Side-chain swaps in a minibinder against a STAS/SEC14 domain-containing protein

The target is a STAS/SEC14 domain-containing protein from Myxococcota, and the sequence used may be one domain of it. The site comprises its N-terminal strand, a helix and adjoining loops.

Target sequence: MWRIEYDPGERLLTMRLRDHVGLVEMRALNRAHARALEATGGDGFRVFVDLRGLHPLDTPSAELLADMKRVAMALEGYGGRAVLVDSATVAMQQRNTTLEDGGDPRELITLEPSEADRWLSS

Starting minibinder, 63 residues: RRRIAFELSRNPDGRGSLRLREDDDDRPSFLDPDDDDFEDDARRYFGPDFDDDDLEDLREILQ

Predicted structure:
Amino acid sequence: MWRIEYDPGERLLTMRLRDHVGLVEMRALNRAHARALEATGGDGFRVFVDLRGLHPLDTPSAELLADMKRVAMALEGYGGRAVLVDSATVAMQQRNTTLEDGGDPRELITLEPSEADRWLSS
Amino acid sequence: RRRIAFELSRNPDGRGSLRLREDDDDRPSFLDPDDDDFEDDARRYFGPDFDDDDLEDLREILQ
């Protein structure tokens, strides 16, 4: 399952992925993500991604998720991202993906929901 | 500018359910592949460049 929402009041793009997400579902998410980025309207925005309970993605699906992160980071309005995970292995995988794009000092990867909330509120 | 939301979930029978919401709607809409308006509804939410391959992906998910 997946969910994506842009909240213009909070200027917050949220994504939730859990359980099995196959390539066909990921392609649909990628299209919804493009629409959510358009909804920012060039304004400043932040991103929250919750990956807890997500089963391992196949290679093309993992590449699409990485591409969605890259596209959002490239926008002038991008103000940072918090990624909530449930294991150190997933945390390292997410960190390595961002390092492949040159790193992002405005990214938080955490196992703690309260840390993600505090970071987004700062 | 405006709220937009998409949610893909699975029914107990394994079929997908796609729920959609925009600011100009008072309540979420469900995308139904059996509806005569399916293609127009999908393009309304996903944009006019949503092509036939994209529609086939949705049909695979929602069947």
């Amino acid at each position: 399952m997946w969910r994506i929402e842009y909240d213009p009041g909070e200027r917050l793009l949220t994504m939730r992925l859990r359980d099995h997400v196959g390539l066909v579902e990921m392609r649909a998410l990628n299209r919804a993500h493009a629409r959510a980025l358009e909804a920012t309207g060039g304004d400043g925005f932040r991103v929250f991604v919750d990956l807890r309970g997500l089963h391992p993605l196949d290679t093309p699906s993992a590449e699409l998720l990485a591409d969605m992160k890259r596209v959002a980071m490239a926008l002038e309005g991008y103000g940072g991202r918090a990624v909530l995970v449930d294991s150190a292995t997933v945390a390292m995988q997410q960190r390595n993906t961002t390092l492949e794009d040159g790193g992002d000092p405005r990214e938080l990867i955490t196992l703690e929901p309260s840390e993600a909330d505090r970071w987004l509120s700062s | 500018r405006r709220r937009i939301a998409f949610e893909l979930s699975r029914n107990p029978d394994g079929r997908g359910s796609l729920r959609l919401r925009e600011d100009d709607d008072d309540r979420p809409s469900f995308l139904d592949p059996d509806d005569d308006d399916f293609e127009d509804d999908a393009r309304r939410y996903f944009g006019p460049d949503f092509d036939d391959d994209d529609l086939e992906d949705l049909r695979e998910i929602l069947q």

The binder's first strand pairs with the target strand through backbone hydrogen bonds from I4, F6 and L8 to target Y6, I4 and W2, respectively. Its helices meet the target helix between target V24 and R35. All structures and binding effects are computed estimates that await experimental confirmation.

Each mutant is made from the template, the best design so far, which is initially the starting design. Residues belong to the binder unless marked as the target's.

The model output for R1Q/S9V/D57F is severely impaired binding. In the template, R1 forms a backbone hydrogen bond with target A39, S9 grazes target M1, and D57 lies against target V24 and pairs with target R27. Phenylalanine cannot keep that salt bridge, but the mutant has no reliable pose, so the cause is uncertain.

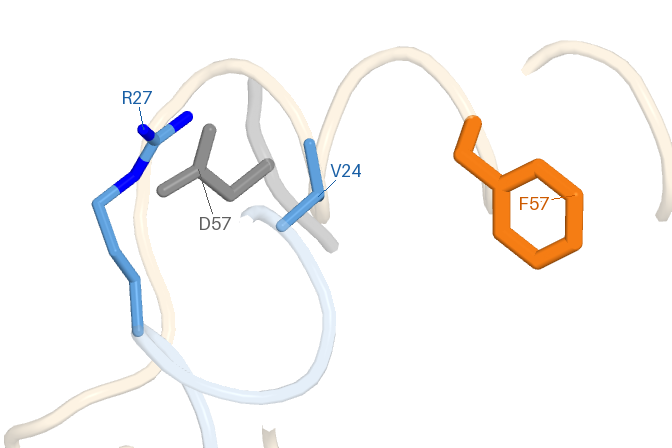
D57F overlaid on the template's pose near target V24 and R27, with the old side chain gray, the new one orange and target residues blue. These views use one predicted model apiece and draw its polar contacts as dashes; only those that persist from model to model count as bonds in the text.

In terms of predicted binding, R19K/R21E/F50D is a step backward. E21 and the unchanged E7 gain salt bridges to target R3, which K19 only brushes. D50, however, loses the packing of F50 against target R31, and the backbone hydrogen bond from D49 to that arginine also goes. The losses at the target helix may outweigh the new charge pairs.

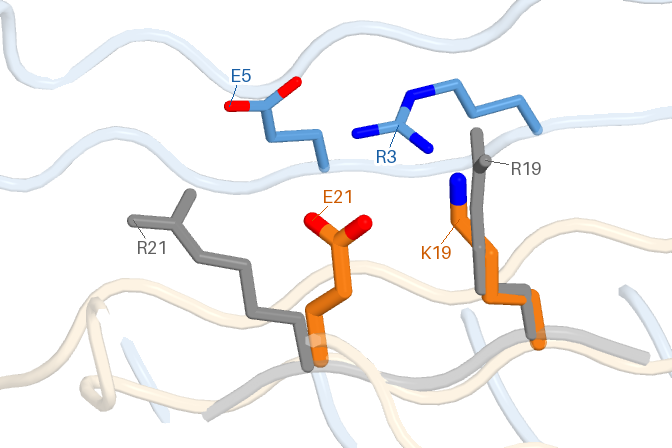
R21E and R19K with target R3 and E5.

Bearing E7V/D49N/D57H, the binder is predicted to bind far less strongly. It cannot be placed with confidence. The swaps remove three acidic side chains near arginines: E7 rests against target M1 and R3, D49 has a backbone hydrogen bond to target R31, and D57 pairs with target R27. A poorer charge match is one plausible cause.

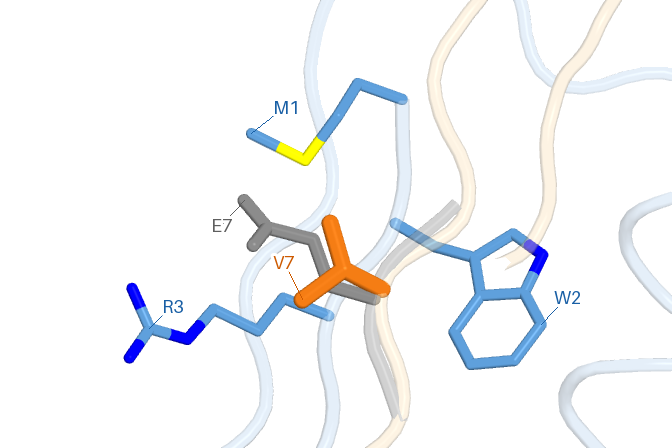
E7V with target M1, W2 and R3.

Following F46K/F50E/D54M, computed binding is greatly reduced. All three original residues lie against target R31, with F46 also covering target A32 and D54 supplying a salt bridge. No dependable pose emerges, but charges in place of two rings, together with loss of the aspartate, probably dismantle the enclosure around this arginine.

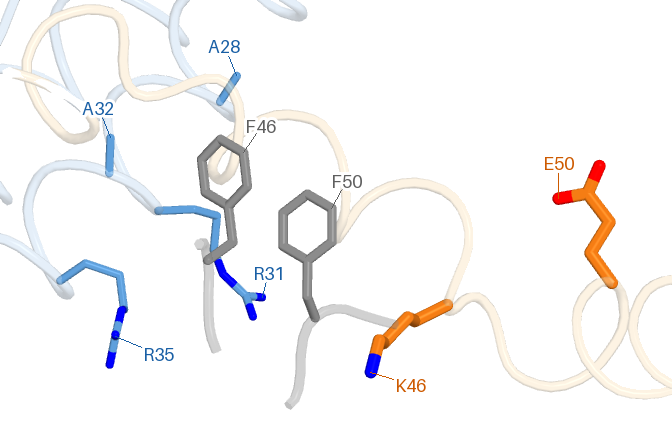
F46K and F50E overlaid on the template's pose, with target A28, R31, A32 and R35.

If L8R/D23A/E60D is introduced, binding is expected to weaken sharply. L8 normally sits against target W2 and E25, E60 touches target V24, and D23 has no lasting contact. The new arrangement is uncertain. Arginine may be too polar to replace leucine beside the tryptophan, and the shorter D60 may fall short of the valine.

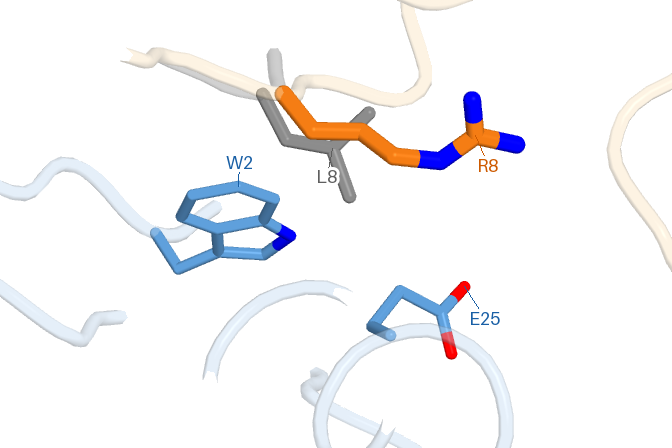
L8R with target W2 and E25.

For R2A/L8I/I61L, the model indicates greatly impaired binding. Removing R2 should relieve repulsion from target R35, yet no convincing complex results. The other swaps keep their hydrophobicity but change branching where L8 meets target W2 and E25 and I61 meets target V24 and E25, suggesting that shape matters in this region.

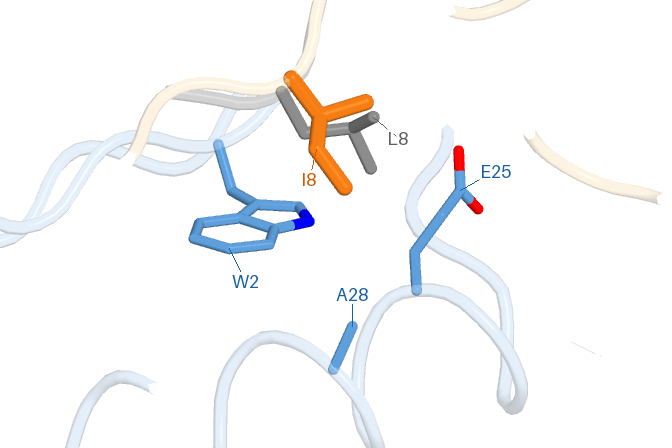
L8I with target W2, E25 and A28.

In predicted binding, L8I/E22S/R44E is a large step back from the template. I8 keeps the backbone hydrogen bond and packing with target W2 but no longer lies against target E25. S22 gives up a marginal contact with target R35, while position 44 remains at that residue's fringe. Branching next to the backbone may make isoleucine a poorer fit, although that swap is not isolated.

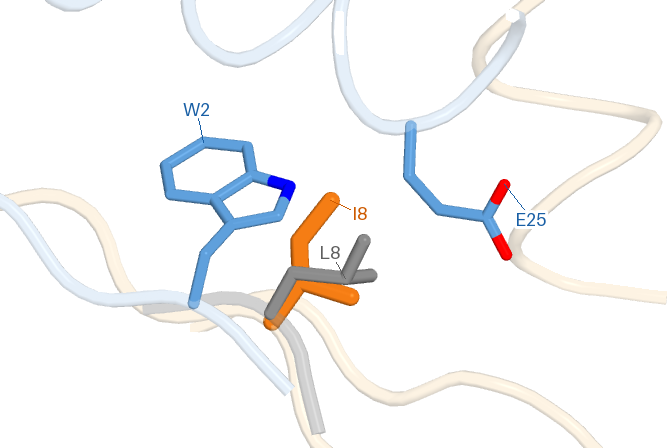
L8I with target W2 and E25.

With F6W/R21K/E22T, the modelled binder binds less strongly. F6 fits among target W2, I4, A32 and R35, bridging strand and helix. W6 keeps the backbone hydrogen bond to target I4 but packs against only the two helix residues, so the larger ring may fit less well. K21 and T22 make no persistent contacts, and the links from R3 to target E5 and from Y45 to target R35 are lost.

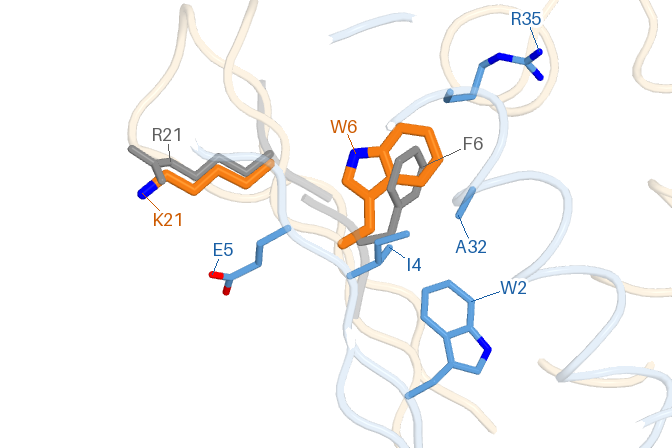
F6W and R21K with target W2, I4, E5, A32 and R35.

After D23L/G47Q/D49Y, predicted binding falls steeply. Whereas D49 has a backbone hydrogen bond to target R31, Y49 bonds to and lies against target R35. L23 and Q47 have no steady partner. Y45 loses its bond to target R35 and I4 its packing against target A36, so the new contact appears to come at the expense of existing ones.

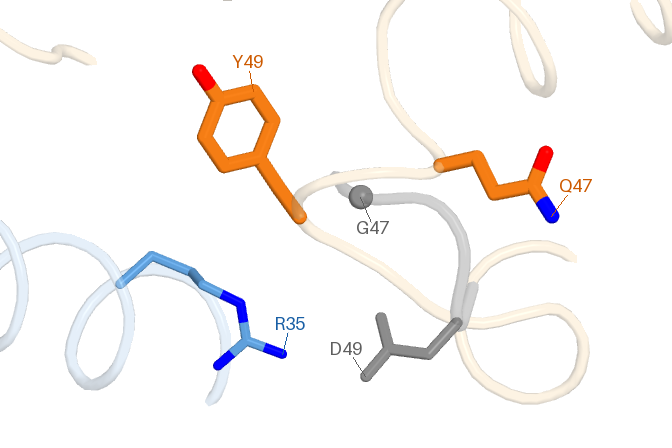
D49Y and G47Q near target R35, with the template overlaid on the mutant's pose.

Introducing G47Y/D54Q/E60L is expected to weaken binding greatly. Glutamine cannot reproduce the salt bridge from D54 to target R31, and leucine replaces the glutamate touching target V24. Tyrosine adds bulk at a loop glycine that skims target R35, possibly straining the loop. Without a trustworthy pose, these remain conjectures.

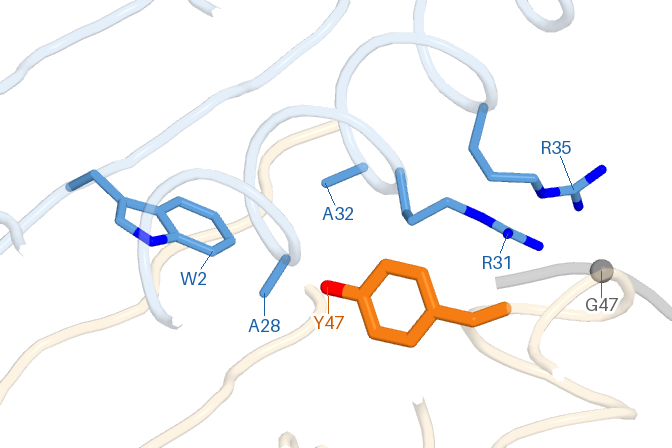
G47Y overlaid on the template's pose, with target W2, A28, R31, A32 and R35.

Modelling of L8I/D23W/I61M gives severely impaired binding. The binder's placement is unresolved. D23 has no regular target contact to lose, whereas L8 and I61 both lie against target E25. Isoleucine at position 8 again accompanies a large loss, which casts suspicion on it without excluding the other swaps.

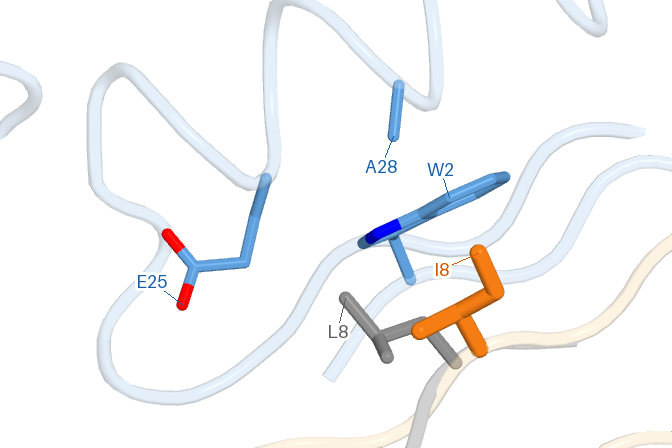
L8I beside target W2, E25 and A28.

For predicted binding, L8Y/F50V/I61L is neither a clear gain nor a clear loss, and the template is retained. Y8 preserves the contacts with target W2 and E25, and L61 those with target V24 and E25. The smaller V50 scarcely reaches target R31, while L18 gains contact with target W2. Position 8 appears to accommodate a ring, though opposing effects could be cancelling.

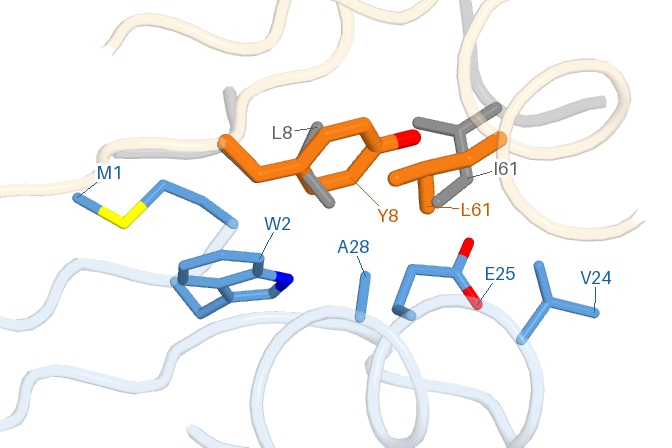
L8Y and I61L with target M1, W2, V24, E25 and A28.

Carrying R3N/S9M/E60W, the binder is predicted to bind much more weakly. R3 forms salt bridges with target E5 and D7 and rests on target P8, a combination that short, neutral asparagine cannot supply. The other swaps add bulk near target M1 and V24. No reliable pose is available to show which change matters.

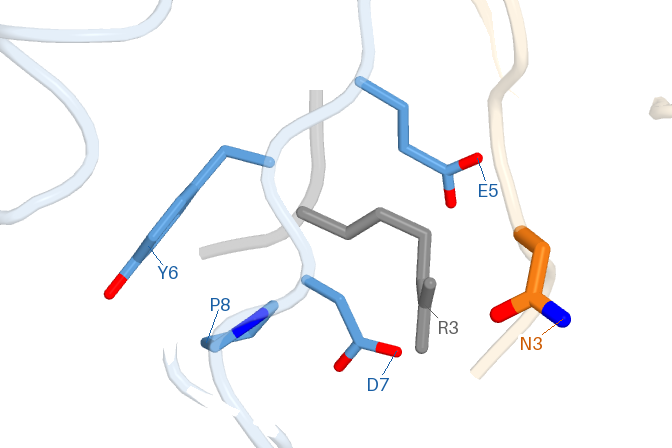
R3N overlaid on the template's pose, with target E5, Y6, D7 and P8.

Following R1G/R3N/F46K, modelled binding is sharply reduced. The new contacts cannot be assigned with confidence. Glycine may loosen the terminus where R1 bonds to the backbone of target A39, N3 lacks the charge that pairs with target E5 and D7, and K46 puts a positive charge where a ring lay against target R31.

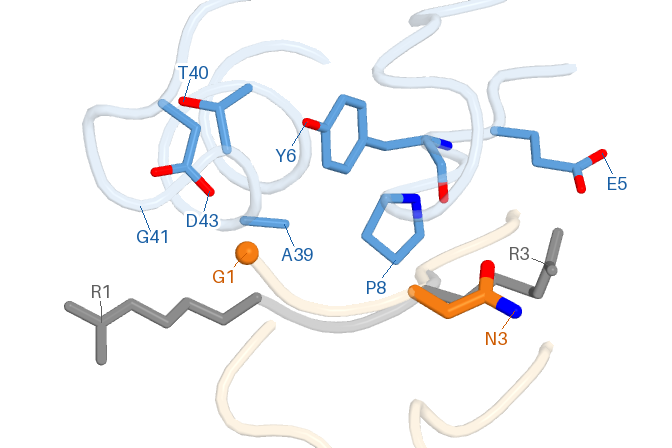
R1G and R3N with target E5, Y6, P8, A39, T40, G41 and D43.

If I4L/F6V/E60Y is introduced, binding is expected to become far weaker. I4 and F6 both pair with the target strand and reach its helix, at target A36 and at target A32 and R35, respectively. Valine probably underfills the space F6 occupies. The pose is uncertain, however, and the reshaped position 4 or a tyrosine beside target V24 could also contribute.

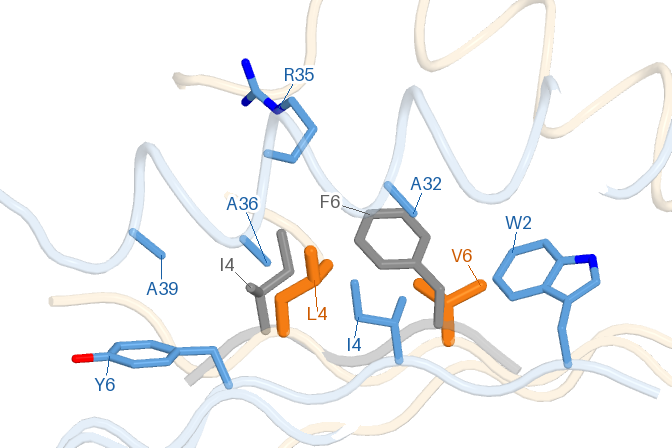
I4L and F6V with target W2, I4, Y6, A32, R35, A36 and A39.

The model output for R3H/L8F/D49G is improved binding, and this mutant becomes the template. H3 trades the arginine's salt bridges for a hydrogen bond and packing with target E5, while still resting on target P8. F8 retains the contacts with target W2 and E25, G49 keeps the backbone hydrogen bond to target R31, and L18 now meets target W2. Flat rings may cover the ends of the target strand better, but no single swap can be credited.

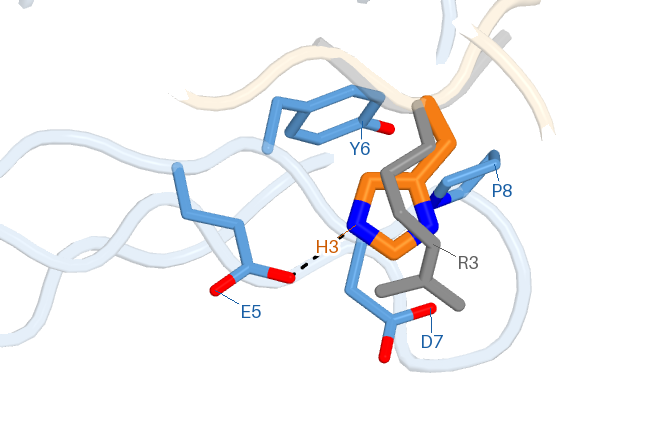
R3H with target E5, Y6, D7 and P8.

In terms of predicted binding, H3F/L20V/D25E improves on the new template and replaces it. F3 lies against target E5 and P8 without the histidine's hydrogen bond, suggesting that covering the proline and the glutamate's carbon chain is sufficient here. Positions 20 and 25 have no stable target contact before or after, though they could act indirectly. Elsewhere, a like-charge approach of R1 to target R11 disappears, as does a salt bridge from E22 to target R35.

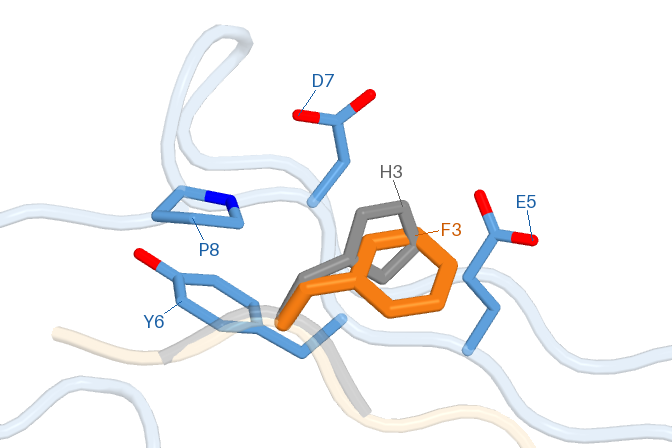
H3F with target E5, Y6, D7 and P8.

Bearing F8Y/Y45F/D57E, the binder is predicted to bind less strongly, so the template stands. Y8 keeps the contacts of F8 and adds a hydrogen bond to target E25. F45 retains the backbone bond to target R35, and E57 still meets target V24 and R27. These contacts do not explain the decline, although R1 and R2 now approach the like charges of target R11 and R35, respectively, which may be costly.

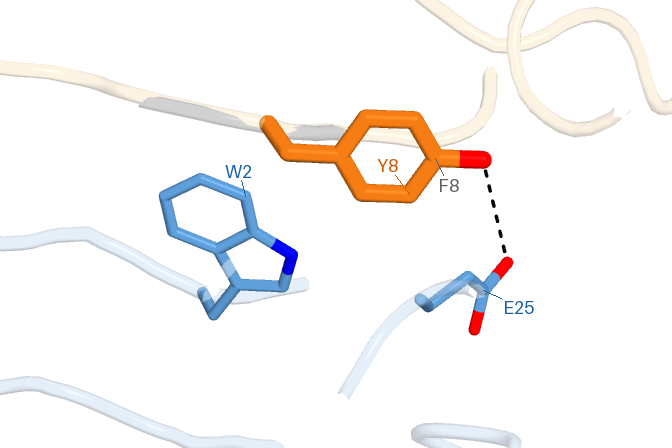
F8Y with target W2 and E25.

The best design overall carries R3F/L8F/L20V/D25E/D49G relative to the start. Its predicted binding is far better, and its interface is modelled with confidence.

Final sequence: RRFIAFEFSRNPDGRGSLRVREDDEDRPSFLDPDDDDFEDDARRYFGPGFDDDDLEDLREILQ

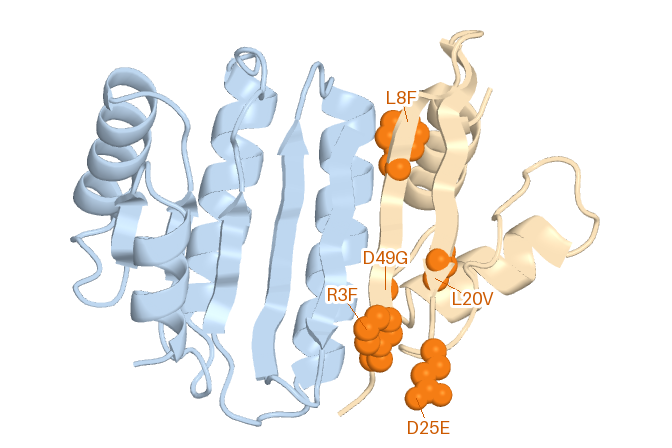
The final complex, with the target pale blue, the binder pale orange and side chains that differ from the start as orange spheres.

The predictions favor a binder strand that pairs with target W2, I4 and Y6 and presents well-fitted nonpolar side chains. The preferred set is a ring at position 3 against target E5 and P8, isoleucine at 4 against target R35 and A36, phenylalanine at 6 between the target's strand and helix, and phenylalanine at 8, which joins L18 against target W2. Along the target helix, they favor keeping F46 against target R31 and A32, an aliphatic residue at 61 against target V24 and E25, and acids at 54 and 57 for target R31 and R27. R1, R10 and R21 add salt bridges to target D43, E25 and E5, respectively.

Because the swaps come in groups, individual preferences are inferences. The predictions disfavor mutants with asparagine at 3, valine or tryptophan at 6, isoleucine or arginine at 8, lysine at 46, an acid at 50, or loss of the acid at 54 or 57. They also argue against gaining a hydrogen bond or salt bridge at the cost of existing packing.